Shaping a nanobody against the ribonuclease VapC

Our target is the ribonuclease VapC from Cyanobacteriota, possibly one domain of it: MTALGSSSLVLDASAVVRIIEGSSQAAALRDAVLRADLVLAPELMLTEVANALWRLQRSGQLEATGVQQRLSRAAELVDHIEPDRHLQVEALALACHLEHPVYDCLYLALARREAAALLTADRRMHELAERVLP

Our starting binder is a nanobody of 116 residues: QVQLVESGGGLVQPRGSLRLSCAASGFNVRRFDMSWYRQAPGKEREMVSTIERGSDITNYSDSVKGRFTISRDNAKNTVYLHMNSLKPEDTAVYYCNAGFLDVNPWGQGTQVTVSS

Computed backbone of the complex, before any changes:
């Protein structure tokens, strides 16, 4: 069977932040999300986005009243949030194998389980994905 | 890239029926809230109907409730507006729209004219 548009994506927080901030370099990331058949993330993604929004507010780049709306927009990009506890065993195994912190490996574990690509703006995450995803 | 193409409009007699189609490309209609709007000459664009992603909960403006039905066909990546019991005040250009804010959500529209 041919995998027609095998286009499930796992989003990491770096990609989401670029998209919701509307940077000019975000267009490719946004287009990938729009074209996907299914977009997933671990629960951790929303927490990481919330922390990134807090840092922007603290630095004066966002008003405090705008951070909640931005977090809601981040959630709207995703069709399914997978509870982190459902991923922990595989994420820990990947972390041990890759010698890399378990938090990032939650994304990799989800992507492996779902046969999805990882969409990231983080070069390190991209490199890890190349090692463990098909 | 992202494109919405409306079709199915035309000239119809009062109490007639039409089915409008909105063919989407560049994104999957099932993943977003989808809406129909209309704009009559000299008036502001107004919401006609919405269908929520996931739940497929539908909403209608009071002026069309009970007469119009929104639906989507995910396999064809198309949203429909079934219009029954058409009235002259339904005359407008009809547009479909996707619920994501940082792309142009509007197509060219399709003209519906209900004659007396």
């Amino acid at each position: 069977m041919t995998a027609l548009g095998s286009s499930s994506l796992v989003l990491d927080a770096s990609a989401v932040v670029r998209i919701i901030e509307g940077s000019s370099q975000a267009a490719a990331l946004r287009d990938a999300v729009l074209r996907a058949d299914l977009v997933l993330a671990p629960e951790l993604m929303l927490t990481e986005v919330a922390n990134a929004l807090w840092r922007l507010q603290r630095s004066g780049q966002l008003e405090a009243t705008g951070v909640q709306q931005r977090l809601s927009r981040a959630a709207e990009l995703v069709d399914h949030i997978e509870p982190d506890r459902h991923l922990q065993v595989e994420a820990l195994a990947l972390a041990c194998h890759l010698e890399h912190p378990v938090y990032d490996c939650l994304y990799l574990a989800l992507a492996r389980r779902e046969a999805a690509a990882l969409l990231t703006a983080d070069r390190r995450m991209h490199e890890l994905a190349e090692r463990v995803l098909p | 890239q992202v494109q919405l193409v409306e079709s199915g409009g035309g000239l119809v007699q009062p109490r007639g029926s039409l089915r409008l189609s909105c063919a989407a490309s560049g994104f999957n209609v099932r993943r977003f809230d989808m809406s129909w709007y209309r704009q009559a000459p000299g008036k502001e664009r107004e919401m006609v109907s919405t269908i929520e992603r996931g739940s497929d909960i539908t909403n209608y403006s009071d002026s069309v409730k009970g007469r119009f039905t929104i639906s989507r066909d995910n396999a064809k990546n198309t949203v429909y507006l079934h219009m029954n019991s058409l009235k002259p005040e339904d005359t407008a250009v009809y547009y479909c729209n996707a619920g994501f804010l940082d792309v142009n959500p509007w197509g060219q529209g399709t003209q519906v004219t209900v004659s007396s």

Residues are numbered sequentially along each chain, with no antibody numbering scheme. Every structure and every verdict on binding here is computed, and none is measured.

The site takes in two helical stretches of the target, one bearing R30, V33, L34 and R35, the other R73, E76 and L77. Beside them are the loop residues A36, D37 and D79 and the strand residue V39.

From the binder's CDR1, F27 and F32 rest against target L34, while N28 and R30 hydrogen-bond around target D37. Binder R31 hydrogen-bonds to the backbone of target V33 and L77 and forms a salt bridge with D79. From CDR2, R53 also pairs with D79 and bonds to the backbone of E76. From CDR3, F100 meets target L34, L101 meets R73, and D102 and V103 meet R30. We compare each round with the baseline, the best design so far.

We begin with R31N, R53L and D102Y, and computed binding goes down sharply. The variant has no reliable pose. Both binder arginines that paired with target D79 are gone, as is the aspartate that paired with target R30. Losing those charge partners is a likely cause, though we cannot divide the blame.

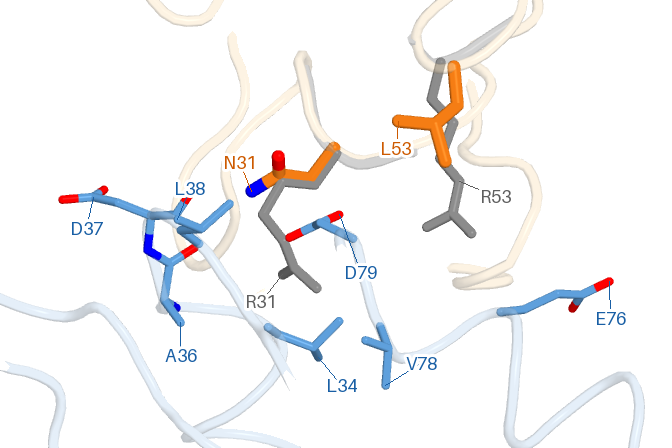
R31N and R53L laid onto the earlier pose near target D37, E76 and D79, with old side chains gray, new ones orange and target residues blue. These views use one predicted model apiece and draw its polar contacts as dashes; some don't hold up in repeat predictions, and the text doesn't count them.

Round two tries R30K in CDR1, and predicted binding is essentially unchanged. The arginine hydrogen-bonded to the backbone of target D37, and the lysine lies against the same residue. That particular bond seems dispensable, at least while the positive charge stays. We keep the baseline.

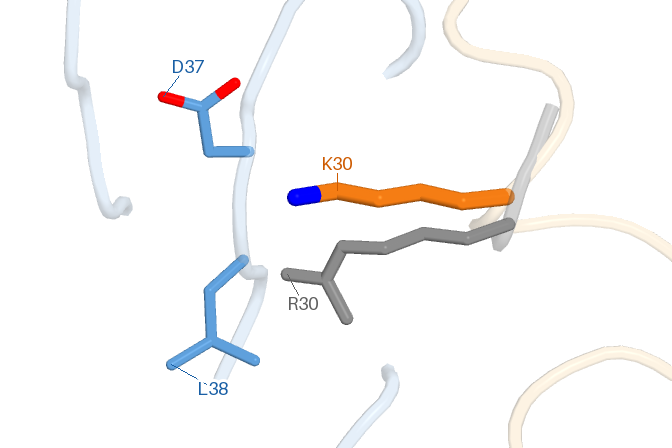
R30K beside target D37 and L38.

Next, R53Y in CDR2 is predicted to impair binding severely, leaving no dependable pose. Because this substitution comes alone, we can pin the result on it. Tyrosine can donate a hydrogen bond, but it has no charge to offer target D79, and its rigid ring probably cannot copy arginine's reach to the E76 backbone.

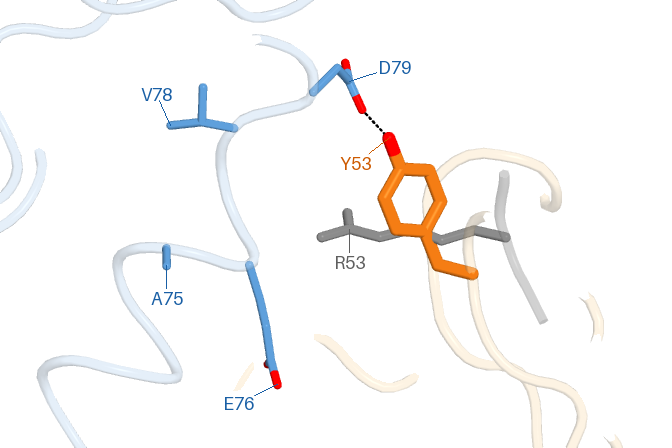
R53Y near target E76 and D79.

With F27Y, R31K and R53N in round four, computed binding again falls steeply, and the binder cannot be placed with confidence. Lysine keeps the charge at 31 but lacks the branched tip that lets arginine make several hydrogen bonds at once. Meanwhile 53 loses its charge, and the ring against target L34 gains a hydroxyl. Any of these could contribute.

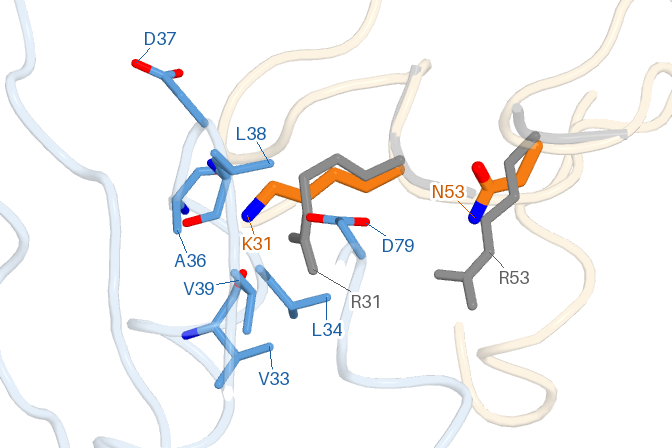
R31K and R53N laid onto the earlier pose near target V33, D37 and D79.

Round five combines N28T, F32R and D102N, which are predicted to impair binding greatly. No settled pose emerges, so we reason from the old contacts. F32R puts a charge where a ring covered the hydrophobic target L34. D102N removes the charge facing target R30, and N28T changes the side chain that bonded to A36 and D37.

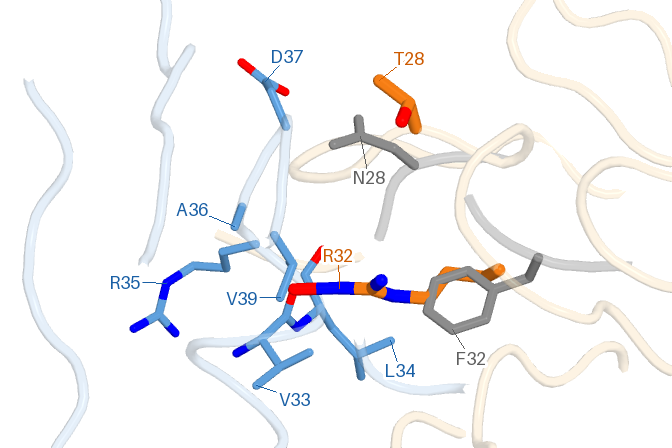
F32R and N28T near target L34, A36 and D37.

In round six, N28I leaves computed binding about where it was. The asparagine hydrogen-bonded to target D37 and the backbone of A36, whereas isoleucine only grazes the stretch from L34 to D37. Those bonds apparently add little, perhaps because water can make them nearly as well. The baseline stays.

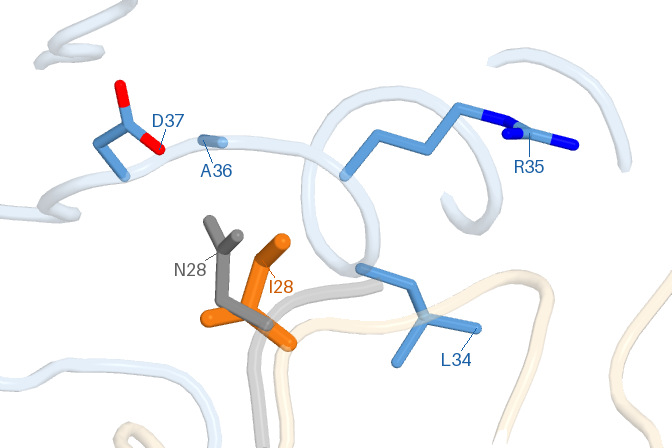
N28I alongside target L34, R35, A36 and D37.

Round seven brings F32L, L101S and D102R, and a large drop in computed binding. There is no trustworthy pose to inspect. The side chains that met target L34 and R73 both shrink, and the salt bridge to target R30 gives way to a pairing of like charges. Repulsion and lost packing are both plausible.

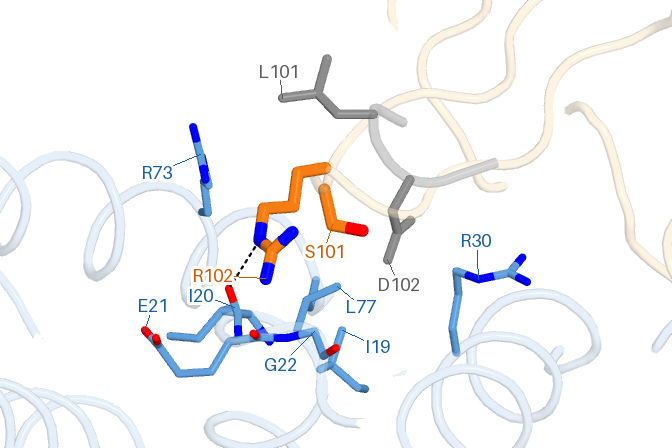
D102R and L101S near target R30, R73 and L77.

G26L, F27V and F100Y, in round eight, are predicted to impair binding heavily, and the pose becomes uncertain. Two of the phenylalanines around target L34 change, one becoming smaller and the other more polar. G26 only brushed L34 and R35, but glycine permits backbone angles that leucine resists, so CDR1's shape may suffer too.

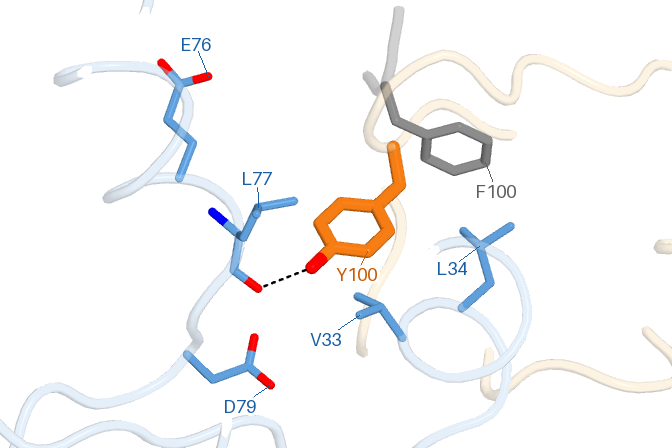
F100Y near target L34, E76 and L77.

For R31I, L101F and V103A in round nine, computed binding goes far down, with no credible pose. Isoleucine can supply neither R31's hydrogen bonds to the target backbone nor its salt bridge to D79. That makes it a natural suspect, although the CDR3 side chains facing target R73 and R30 change at the same time.

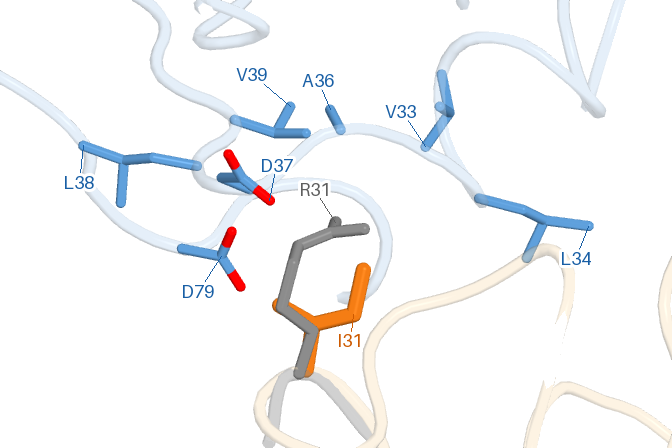
R31I laid onto the earlier pose near target V33, V39 and D79.

Round ten tests F27Y, R31Y and D102E. Predicted binding is much weaker, and again the binder finds no convincing placement. Glutamate keeps the charge facing target R30 on a longer arm, and F27Y adds a hydroxyl near L34. The most drastic change is at 31, where a neutral ring replaces a partner of target D79.

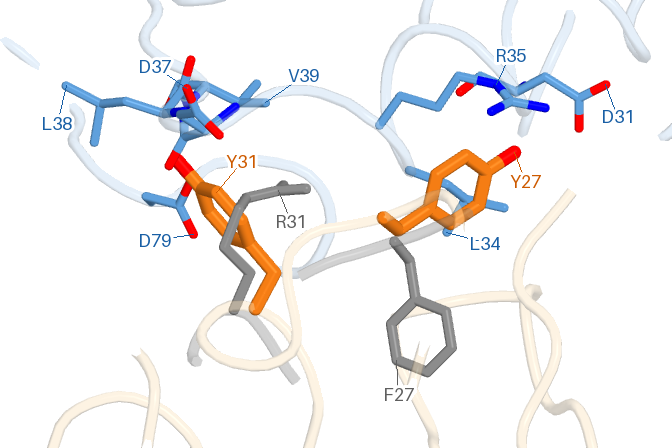
R31Y and F27Y laid onto the earlier pose near target L34, D37 and D79.

In round eleven, F27K, R31H and R53K are predicted to impair binding, though less severely. This time we have a pose. Binder K27 lies against target D31 and L34, H31 bonds to the backbone of V33 and A36, and K53 keeps the bond to the E76 backbone. Neither 31 nor 53 pairs with target D79 any longer, although binder R30 now does. That rearrangement may compensate in part, but we stay with the starting design.

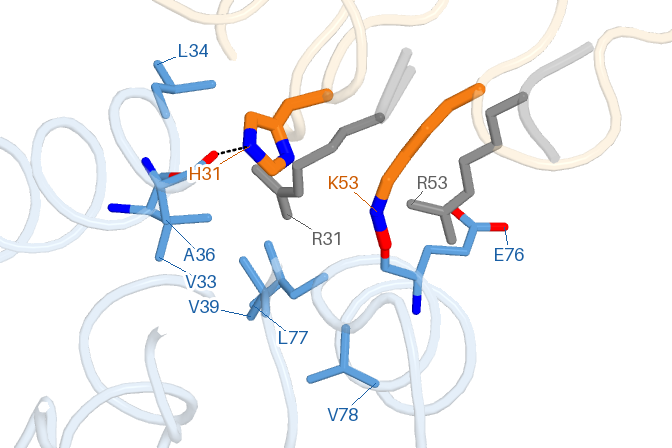
R31H and R53K near target V33, A36 and E76.

Round twelve makes the substitution L101Y in CDR3, and computed binding goes up. Leucine touched target R73, while the larger tyrosine lies against I19, R30 and L77. A broad ring suits such a patch of hydrophobic side chains and an arginine's stem, which may explain the gain. In CDR1, N28 adds a bond to the backbone of target R35, and R31 trades its backbone bond with L77 for one with A36. We carry Y101 forward in the new baseline.

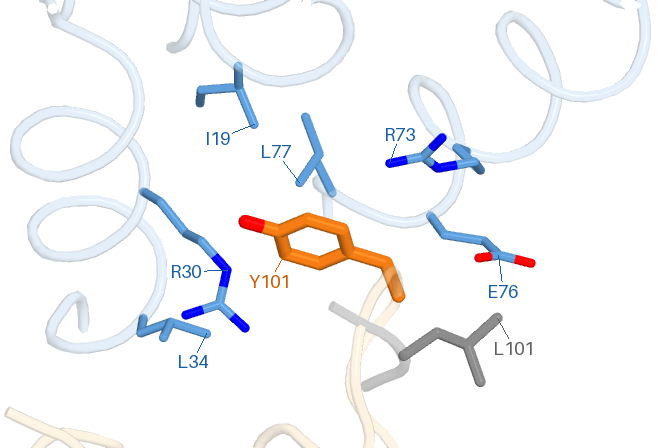
L101Y, with the old binder laid onto the new pose, among target I19, R30, R73 and L77.

On that background, R30Y is predicted to impair binding. In this baseline, binder R30 forms a salt bridge with target D37, and tyrosine makes no lasting contact at all. Binder N28 also loses its bond to the R35 backbone. Since lysine was tolerated here earlier, positive charge near D37 seems to be the useful feature.

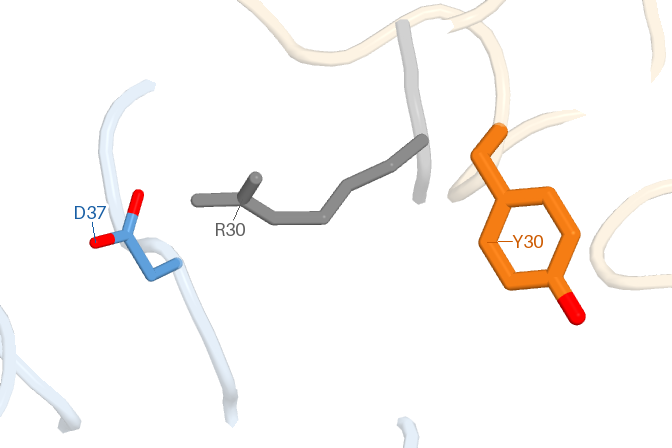
R30Y beside target D37.

Round fourteen joins R30N, E52I and Y101L, and computed binding goes down. Asparagine gives up the salt bridge to target D37, and position 52 has no steady contact before or after. The restored leucine touches target R73 and L77 and bonds to R73 through its backbone, but leaves I19 and R30. The result agrees with what we saw separately at 30 and 101.

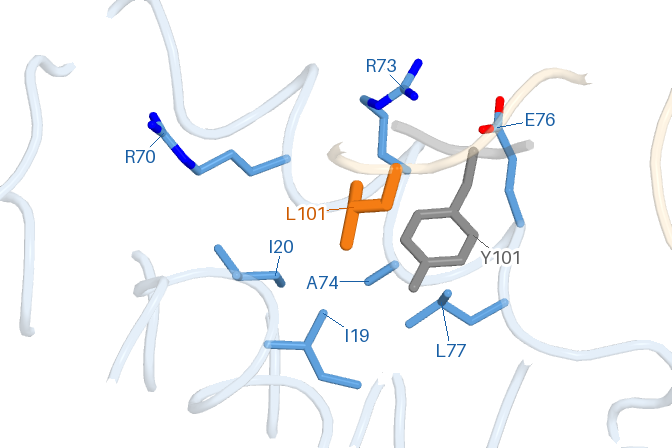
Y101L near target I19, R73 and L77.

With N28H, F100T and Y101F in round fifteen, predicted binding declines. Histidine keeps the bonds to target R35 and D37 but drops the one to A36. Threonine leaves target L34 and barely reaches E76, while F101 meets R30, L34 and L77 and loses I19. Binder D102 also loses its salt bridge to target R30. Thinner hydrophobic cover from position 100 may be part of the cost.

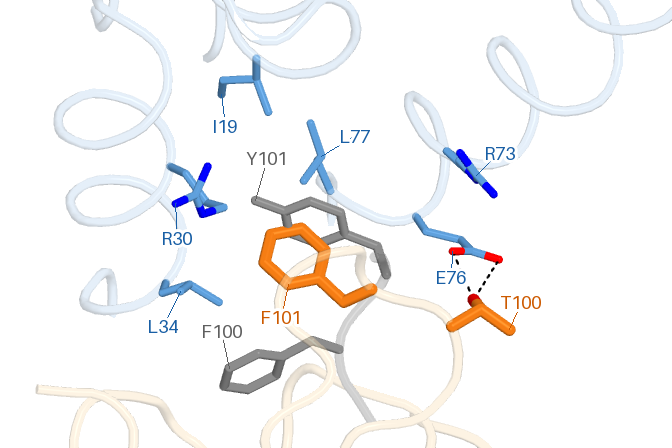
Y101F and F100T near target R30, L34, E76 and L77.

G26E, F32A and Y101L make up round sixteen and are predicted to impair binding severely. No firm pose remains. Leucine at 101 held a pose in the starting design, so suspicion falls on CDR1, where alanine removes a ring from target L34 and glutamate replaces a flexible glycine.

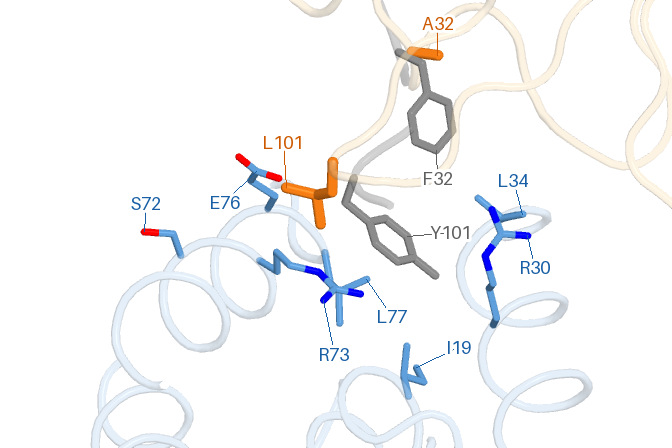
Y101L and F32A laid onto the earlier pose near target I19, L34 and L77.

Round seventeen introduces N28K, F100I and Y101P, which are predicted to improve binding. Lysine replaces asparagine's hydrogen bonds with a salt bridge to target D37 and lies along R35. Isoleucine keeps a hydrophobic contact with L34. Proline leaves target I19 and R30 to sit against R73, E76 and L77, and it may also stiffen CDR3. Binder D102 now pairs with target R73, and R31 regains its bond to the L77 backbone. We cannot credit any one substitution, and all three enter the baseline.

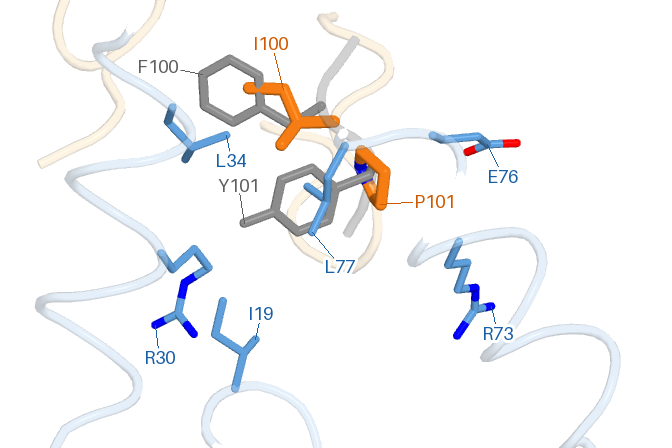
Y101P and F100I near target L34, R73, E76 and L77.

Round eighteen tries F27L, and computed binding goes down sharply. Leucine still touches target L34, so the local contact does not explain the size of the loss. Elsewhere, binder R31 loses its bond to the L77 backbone and R53 its salt bridge to D79. The phenylalanine may help hold the loops in register, and we keep it.

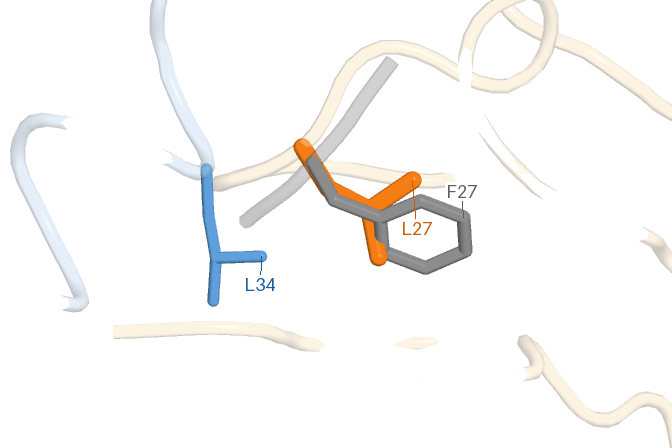
F27L against target L34.

The best design overall is the one from round seventeen, carrying N28K, F100I and L101P relative to the start: QVQLVESGGGLVQPRGSLRLSCAASGFKVRRFDMSWYRQAPGKEREMVSTIERGSDITNYSDSVKGRFTISRDNAKNTVYLHMNSLKPEDTAVYYCNAGIPDVNPWGQGTQVTVSS

It is predicted to bind far better than the starting nanobody, though its modelled interface is only moderately certain.

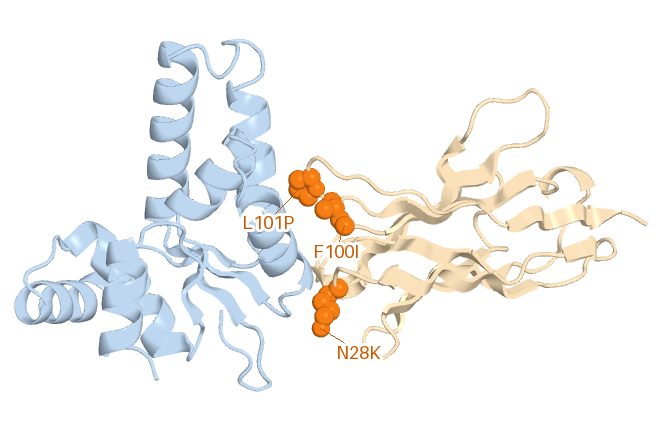
The whole final complex, with the target pale blue, the binder pale orange and side chains that differ from the start as orange spheres.

So what does this target want? The predictions favor arginines at binder positions 31 and 53, both pairing with target D79 and bonding to exposed backbone. Every variant that changes either fares worse, although only 53 is tested alone. They also favor hydrophobic cover for target L34, from phenylalanines at 27 and 32 and isoleucine or phenylalanine at 100.

Near target D37, the favored chemistry is a positive charge, from 30 in the earlier designs and from K28 in the best. Position 101 does well with a side chain that lies against target L77, either tyrosine or, in the company of K28 and I100, proline. Aspartate at 102 supplies a partner for a target arginine. The predictions argue most directly against tyrosine at 53 or 30 and leucine at 27, and more tentatively against shrinking F32, replacing G26 or putting a polar residue at 100.